# Minibinder variants against the Htaa protein

Target, Htaa protein: MQLAVSKQDFGGDNRSWLGSAHGVEGARTVTLDGTKFAAFKKNGTIPSGIPLKEADGKFEPVTDNGDKLAGFLLTAQEFKESAGDVVAPMLERGRVRVSRLPSGAHDVTALTTPNPLFVLVKKGSGR

Starting minibinder: SKEEITRMLVRLYKRLAKIFNRLLARFLQVRAEGGDPREIRFLRRLISIAHEMQNAAYDEFERLHN

This is the structural model for those sequences.
Amino acid sequence: MQLAVSKQDFGGDNRSWLGSAHGVEGARTVTLDGTKFAAFKKNGTIPSGIPLKEADGKFEPVTDNGDKLAGFLLTAQEFKESAGDVVAPMLERGRVRVSRLPSGAHDVTALTTPNPLFVLVKKGSGR
Amino acid sequence: SKEEITRMLVRLYKRLAKIFNRLLARFLQVRAEGGDPREIRFLRRLISIAHEMQNAAYDEFERLHN
């Protein structure tokens, strides 16, 4: 077993992707479509930082460059078997360190229609 | 040791993440209920402090491993 600590040891609530807490003031409670998060689930939990789009009044992961970014999941969420949907806080504006988003997150810097409420910080372009 | 310091940083970060989540949940609840604006302002400041402390811990982890 390797003794070195890795990024995975920080768990699902690793918010190192969030550049500033200022945008949290405007965060909104949204409904996640629980059927759409299989790629991010680990032991029934999904991590903060998943980029989200709106579909039919619910929110689900951005998966395509043609998608419209609505925000980012602010907290890790556990899914209840009986409900399917999850109420969760979403960041709607702010600074995001895209290199620190969770594994499997879509490259939101490649979206054909960027969301101007976000400053997307790439690795090596600034702090 | 470096490994011991690193494990301490991860543990601290996880504790701060739980504090952040509790503060955020309370903030959203008080705001939805139309609660005391002074409590809303206080919670917002605490959320910022918790996040700054998380960033500091993570940045130290990165410094030790870069």
């Amino acid at each position: 077993m390797q003794l070195a600590v890795s990024k995975q040891d920080f768990g699902g609530d690793n918010r190192s992707w969030l550049g500033s807490a200022h945008g949290v003031e405007g965060a909104r409670t949204v409904t996640l479509d629980g059927t759409k998060f299989a790629a991010f689930k680990k032991n029934g939990t999904i991590p903060s930082g998943i980029p989200l789009k709106e579909a039919d009044g619910k929110f689900e992961p951005v998966t395509d460059n043609g998608d419209k970014l609505a925000g980012f999941l602010l907290t890790a969420q556990e899914f209840k078997e009986s409900a399917g949907d999850v109420v969760a806080p979403m960041l709607e504006r702010g600074r995001v360190r895209v290199s620190r988003l969770p594994s499997g997150a879509h490259d939101v810097t490649a979206l054909t229609t960027p969301n101007p409420l976000f400053v997307l910080v790439k690795k090596g372009s600034g702090r | 040791s470096k490994e011991e310091i690193t494990r301490m940083l991860v543990r601290l970060y996880k504790r701060l993440a739980k504090i952040f989540n509790r503060l955020l949940a309370r903030f959203l609840q008080v705001r939805a209920e139309g609660g005391d604006p002074r409590e809303i302002r206080f919670l917002r400041r605490l959320i910022s402090i918790a996040h700054e402390m998380q960033n500091a811990a993570y940045d130290e982890f990165e410094r030790l491993h870069n």

All structures and binding changes described here are computed predictions, not measurements.

Trial 1. Glu3Trp, Phe20Trp and Asn21Glu are made together in helix 1 of the binder. Glu3 has no stable contact, Phe20 rests against target Arg15, and Asn21 hydrogen-bonds to target Asp13 and Arg15 while touching Thr75. Following these substitutions, predicted binding is reduced, and the starting design remains the current lead. Trp3 reaches target Gln2 and Val5, and Trp20 covers target Arg15 and Leu74. Glu21 forms a salt bridge with target Arg15 but lies close to the negative Asp13, and binder Tyr13 and Ala17 lose hydrogen bonds. Charge repulsion may contribute, though no single substitution can be blamed.

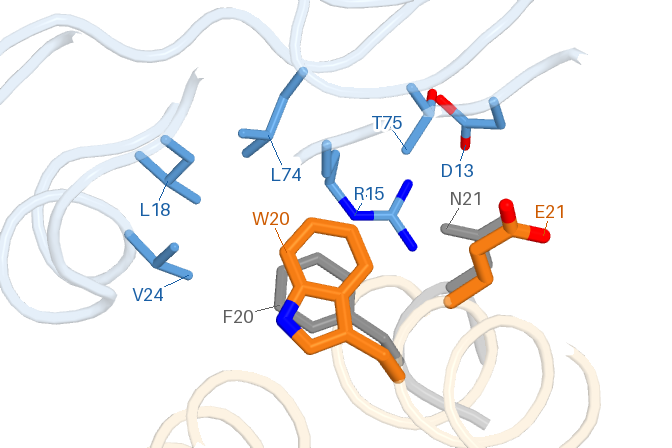
Asn21Glu and Phe20Trp near target Asp13, Arg15, Leu74 and Thr75, with old side chains gray, new ones orange and target residues blue. These views use one predicted model apiece and draw its polar contacts as dashes; the text follows the consensus of the predictions, so the two can differ.

Trial 2. Asn55Leu replaces a helix 2 residue that only grazes target Arg15, Ser16, Leu18, Gly19 and Arg97. What this does to predicted binding is leave it about as is, so Asn55 stays. The leucine settles against target Ser16, and binder His51 gains a hydrogen bond to the backbone of target Arg15. A hydrophobic side chain probably has little to gain against a small polar serine.

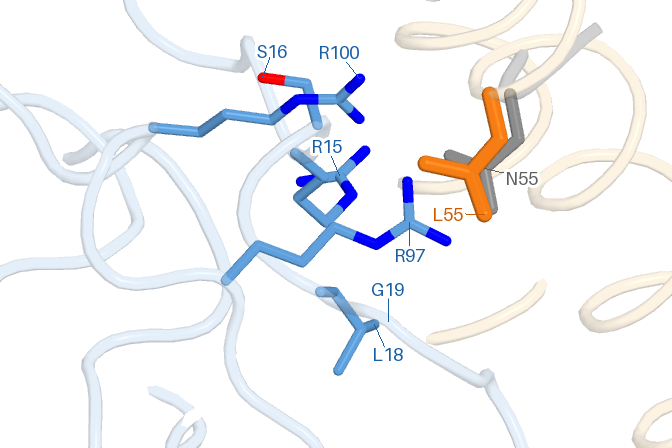
Asn55Leu with target Arg15, Ser16, Leu18 and Arg97.

Trial 3. Leu28Ala shortens a helix 1 side chain that lies against target Pro89. In terms of binding, the substitution is predicted to make the binder inferior to the current lead, and it is dropped. Ala28 has no lasting contact with the target, and binder Asn21 no longer touches target Thr75. A methyl group is probably too short to replace leucine's nonpolar contact with the proline ring.

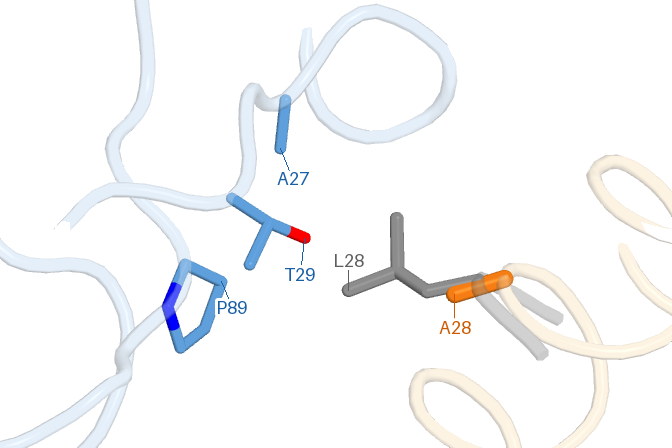
Leu28Ala with target Ala27, Thr29 and Pro89.

Trial 4. Phe61Tyr adds a hydroxyl to a helix 2 ring that contacts target Val5 and Phe10. Following the substitution, modelled binding is essentially unaltered, and Phe61 is retained. The tyrosine stays on target Phe10, trades Val5 for Lys7, and hydrogen-bonds to the Lys7 backbone. The aromatic contact common to both residues may be what matters most here.

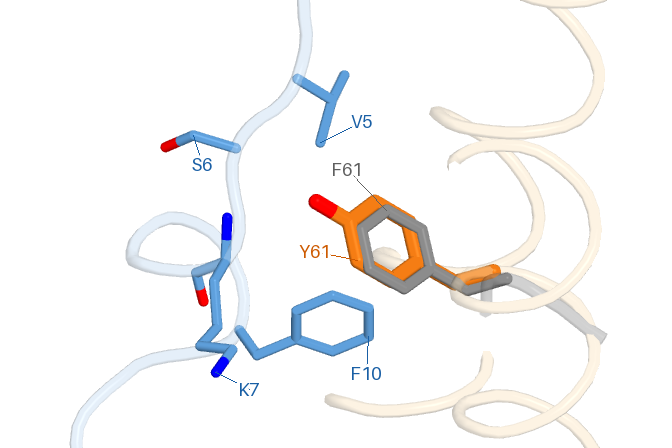
Phe61Tyr beside target Val5, Lys7 and Phe10.

Trial 5. Leu24Pro changes a helix 1 residue that nestles against target Leu74 and Pro89. Its predicted effect is to weaken binding greatly, and the current lead stands. The variant cannot be placed on the target with confidence, so no new contacts can be described. Proline lacks the backbone amide hydrogen that a helix relies on, so it likely distorts helix 1 as well as removing leucine's hydrophobic contacts.

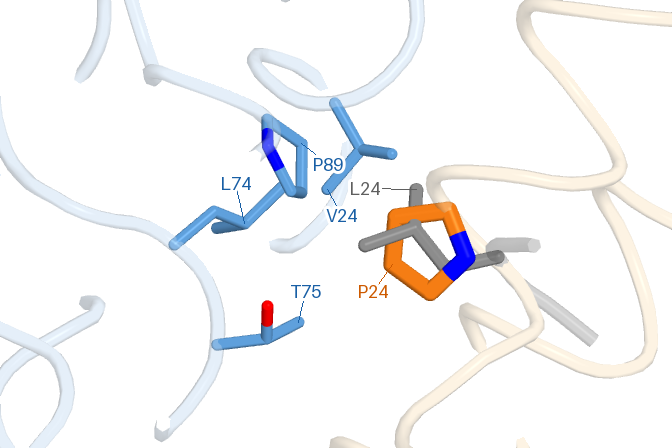
Leu24Pro with target Val24, Leu74, Thr75 and Pro89.

Trial 6. Leu28Lys puts a long, charged side chain in place of the leucine that touches target Pro89. The resulting binder is expected to be inferior to the current lead, so Leu28 stays. Lys28 hydrogen-bonds to target Thr29, and binder Phe20 picks up target Val24. However, binder Asn21 parts from target Thr75, binder Leu24 parts from target Pro89, and binder Arg31 loses its hydrogen bond to the backbone of target Ala27. Together with the alanine result, this suggests that nonpolar bulk at position 28 helps seat this stretch of helix.

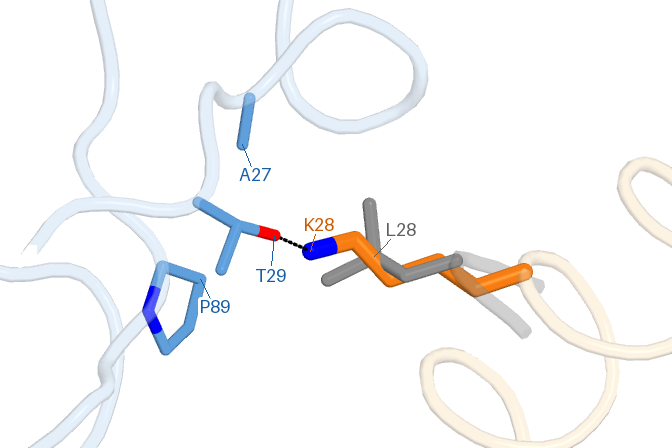
Leu28Lys with target Ala27, Thr29 and Pro89.

Trial 7. Glu62Asp shortens a helix 2 acid that forms a salt bridge with target Arg100. Following the substitution, computed binding is much the same, and Glu62 is kept. Aspartate makes the same salt bridge, probably because the flexible arginine can adjust to a partner one methylene shorter.

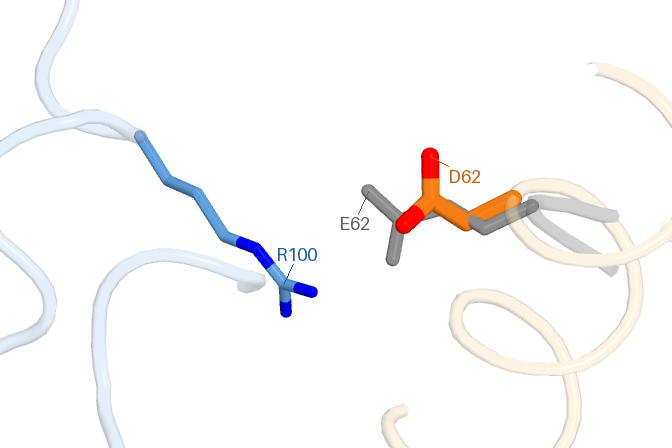
Glu62Asp beside target Arg100.

Trial 8. Lys14Asn replaces a helix 1 residue that hydrogen-bonds to the backbone of target Asp9 and leans on Phe10. What this does to predicted binding is leave it roughly where it was, and the current lead is unchanged. Asparagine preserves those contacts. Binder Ala17 trades its backbone hydrogen bond with target Arg15 for contact with Asp13, and binder Phe61 leaves target Val5. The positive charge at position 14 appears dispensable when a neutral side chain can do the same work.

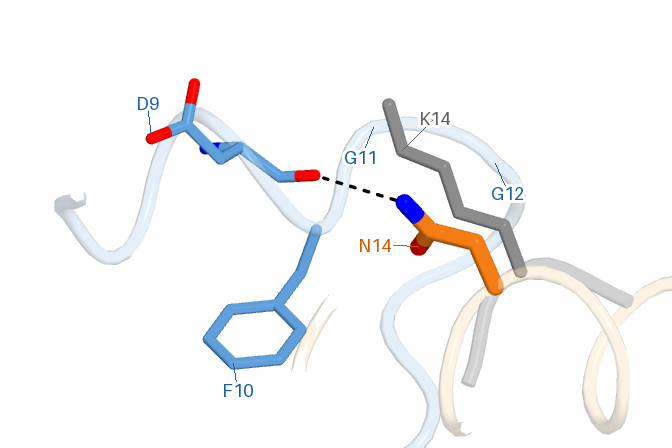
Lys14Asn next to target Asp9 and Phe10.

Trial 9. Asn21Lys alters the helix 1 residue that hydrogen-bonds to target Asp13 and Arg15 and touches Thr75. In terms of predicted binding, the variant is on par with the current lead and is not carried forward. Lys21 forms a salt bridge with target Asp13, stays against Thr75 and hydrogen-bonds to the Ala76 backbone, but no longer bonds to Arg15. Binder His51 gains contacts with target Arg15 and Gly19, while binder Tyr13 and Ala17 lose hydrogen bonds. The gains and losses plausibly cancel.

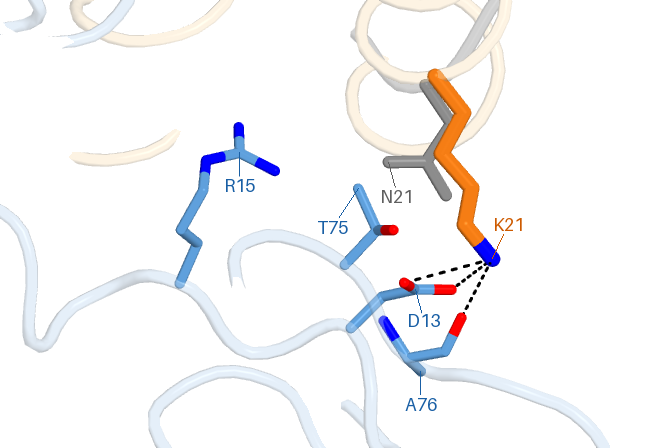
Asn21Lys among target Asp13, Arg15, Thr75 and Ala76.

Trial 10. Gln54Glu turns an amide into an acid in helix 2, where the glutamine only brushes target Asp13 and Arg15. Following the substitution, predicted binding is greatly enhanced, and this variant becomes the current lead. Glu54 forms a salt bridge with target Arg15, with no other change in contacts. Glutamate and glutamine are nearly the same size, so charge is the likely cause. The arginine is already held by binder Ala17, Phe20 and Asn21, and a countercharge may be especially valuable in such a sheltered setting.

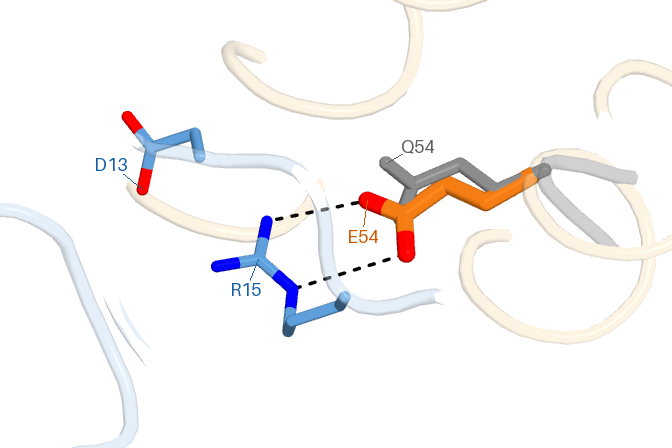
Gln54Glu beside target Asp13 and Arg15.

Trial 11. Phe27Lys, made on the design carrying Glu54, replaces a helix 1 ring that lies against target Glu25. What the substitution does to modelled binding is weaken it, so Phe27 stays. Lys27 hydrogen-bonds to the backbone of target Val24, which binder Phe20 now also touches, but it neither lies against Glu25 nor forms a salt bridge with it. The lost packing probably outweighs these gains: an opposite charge nearby does not guarantee an ion pair.

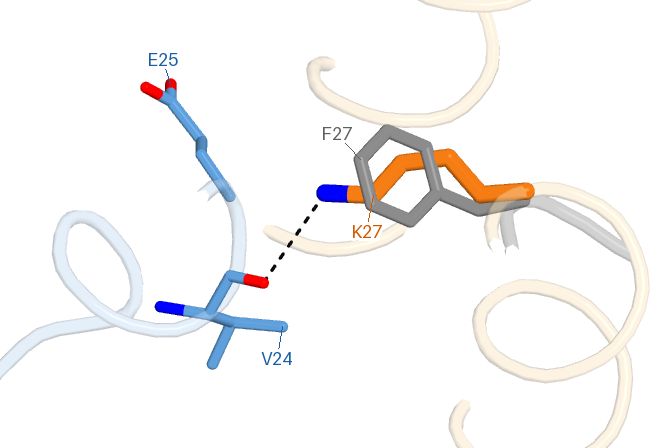
Phe27Lys with target Val24 and Glu25.

Trial 12. Asn55Glu places an acid at the helix 2 position where asparagine makes only glancing contact with target Arg15, Ser16, Leu18, Gly19 and Arg97. In terms of binding, the variant is predicted to be superior to the current lead, and it takes over. Glu55 forms a salt bridge with target Arg97, while binder Asp59 and Glu62 lose theirs with target Arg100. Since leucine here made little difference, the benefit likely comes from charge pairing, with Arg97 apparently the more valuable partner.

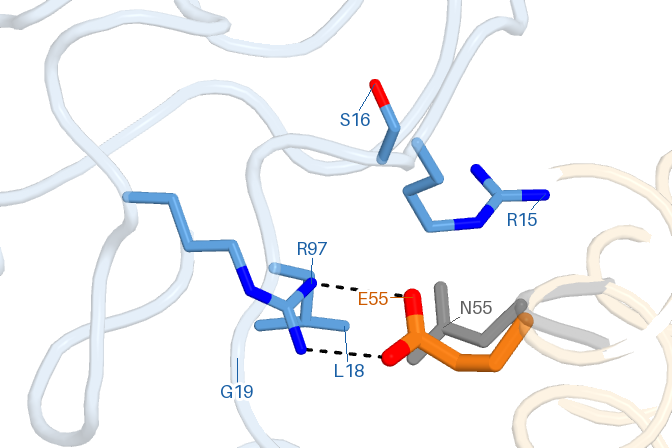
Asn55Glu with target Arg15, Ser16, Leu18 and Arg97.

Trial 13. Tyr58Gln removes a helix 2 ring that contacts target Phe10, Ser16 and Arg100. Following the substitution, predicted binding is about the same, and Tyr58 is retained. Glutamine still touches target Phe10 and Ser16 and adds a hydrogen bond to Asn14. Binder Tyr13 gains a hydrogen bond to the backbone of target Asp13, and binder Glu62 regains its salt bridge with target Arg100. These polar contacts may make up for the missing ring.

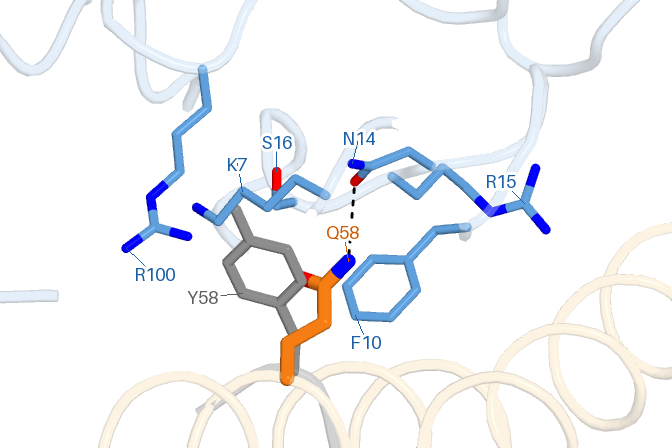
Tyr58Gln among target Phe10, Asn14, Ser16 and Arg100.

Trial 14. Arg44Phe, Ser48Ile and Glu55Asp are made together in helix 2. Arg44 lies along target Glu25 and forms a salt bridge with it, Ser48 scarcely reaches target Ala21, and Glu55 pairs with target Arg97. Their predicted effect is to strengthen binding, and all three pass into the current lead. Phe44 rests on target His22 and Glu25, Ile48 covers target Ala21 and His22, and Asp55 keeps the salt bridge to Arg97. Binder Glu54 also gains packing against target Arg15. Burying the surface around target His22 plausibly repays the lost ion pair, but the share of each substitution is unknown.

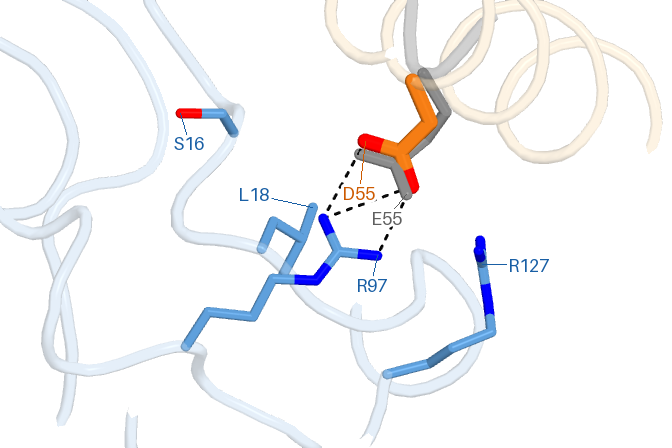
Glu55Asp with target Ser16, Leu18 and Arg97.

Trial 15. Asp55Pro replaces the helix 2 acid paired with target Arg97. In terms of predicted binding, this makes the binder far inferior to the current lead, and Asp55 stays. Pro55 hardly reaches Arg97. Binder Lys14 loses its hold on target Asp9 and Phe10, and binder Glu54 loses its packing against target Arg15, although binder Asp59 pairs again with target Arg100. Uncharged asparagine and leucine were tolerated here in earlier designs, so helix distortion probably adds to the cost of the missing salt bridge.

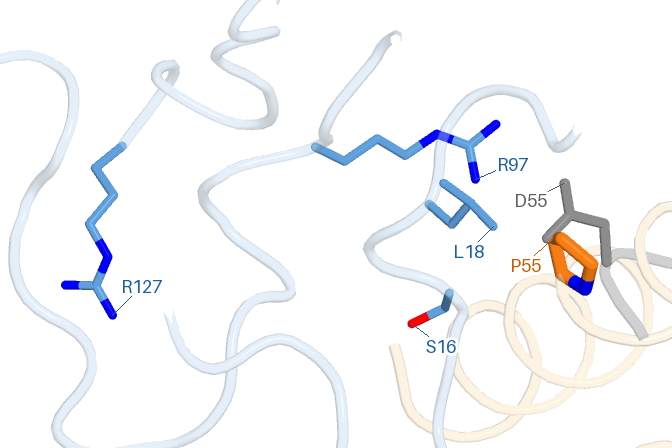
Asp55Pro with target Ser16, Leu18 and Arg97.

Trial 16. Phe27Arg exchanges the helix 1 ring resting on target Glu25 for a long basic side chain. Following the substitution, computed binding is essentially unaltered, and Phe27 is kept. Arg27 still lies against Glu25 and hydrogen-bonds to its backbone, while binder Asp59 regains its salt bridge with target Arg100. Arginine and phenylalanine both have flat groups and both keep the packing that lysine loses, which suggests that this contact matters more than charge.

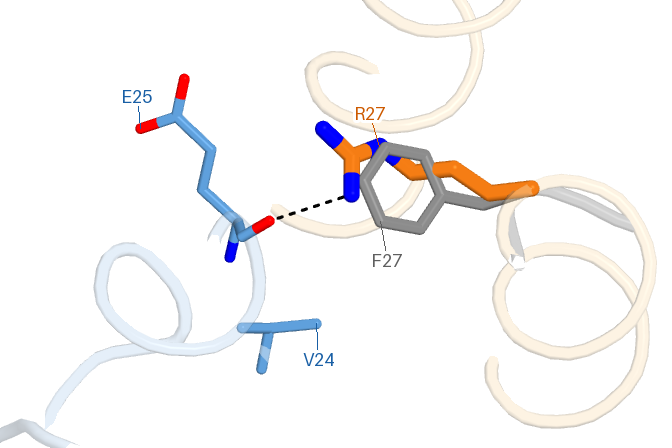
Phe27Arg with target Val24 and Glu25.

The best design overall is the one from trial 14. It differs from the start by Arg44Phe, Ser48Ile, Gln54Glu and Asn55Asp, and is predicted to bind far better, with a confidently modelled interface.

Final minibinder: SKEEITRMLVRLYKRLAKIFNRLLARFLQVRAEGGDPREIRFLFRLIIIAHEMEDAAYDEFERLHN

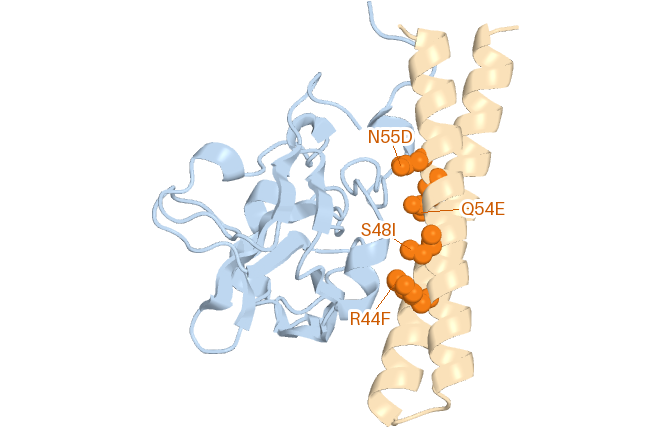
The whole final complex, with the target pale blue, the binder pale orange and the side chains that differ from the start as orange spheres.

The predictions favor a binder that surrounds target Arg15 and offers it a countercharge: glutamate at position 54, alongside Tyr13, Ala17, Phe20 and Asn21 from helix 1. They also favor an acid at binder position 55, where either glutamate or aspartate reaches target Arg97. Salt bridges to target Arg100 appear less important.

Beyond these charges, the predictions favor close packing. That means leucines at binder positions 24 and 28 near target Pro89, although Leu28 is not a steady contact in the final complex, and phenylalanine or arginine at 27 against target Glu25. Large hydrophobic residues at 44 and 48 seem to suit the patch around target His22, though they were tested only together and with Asp55. Binder positions 14, 58 and 61 tolerate the substitutions tried, all of which keep contact with target Phe10.

The predictions disfavor proline at helical positions 24 and 55, alanine or lysine at 28, and lysine at 27. Less certainly, they also argue against an acid at binder position 21, next to target Asp13.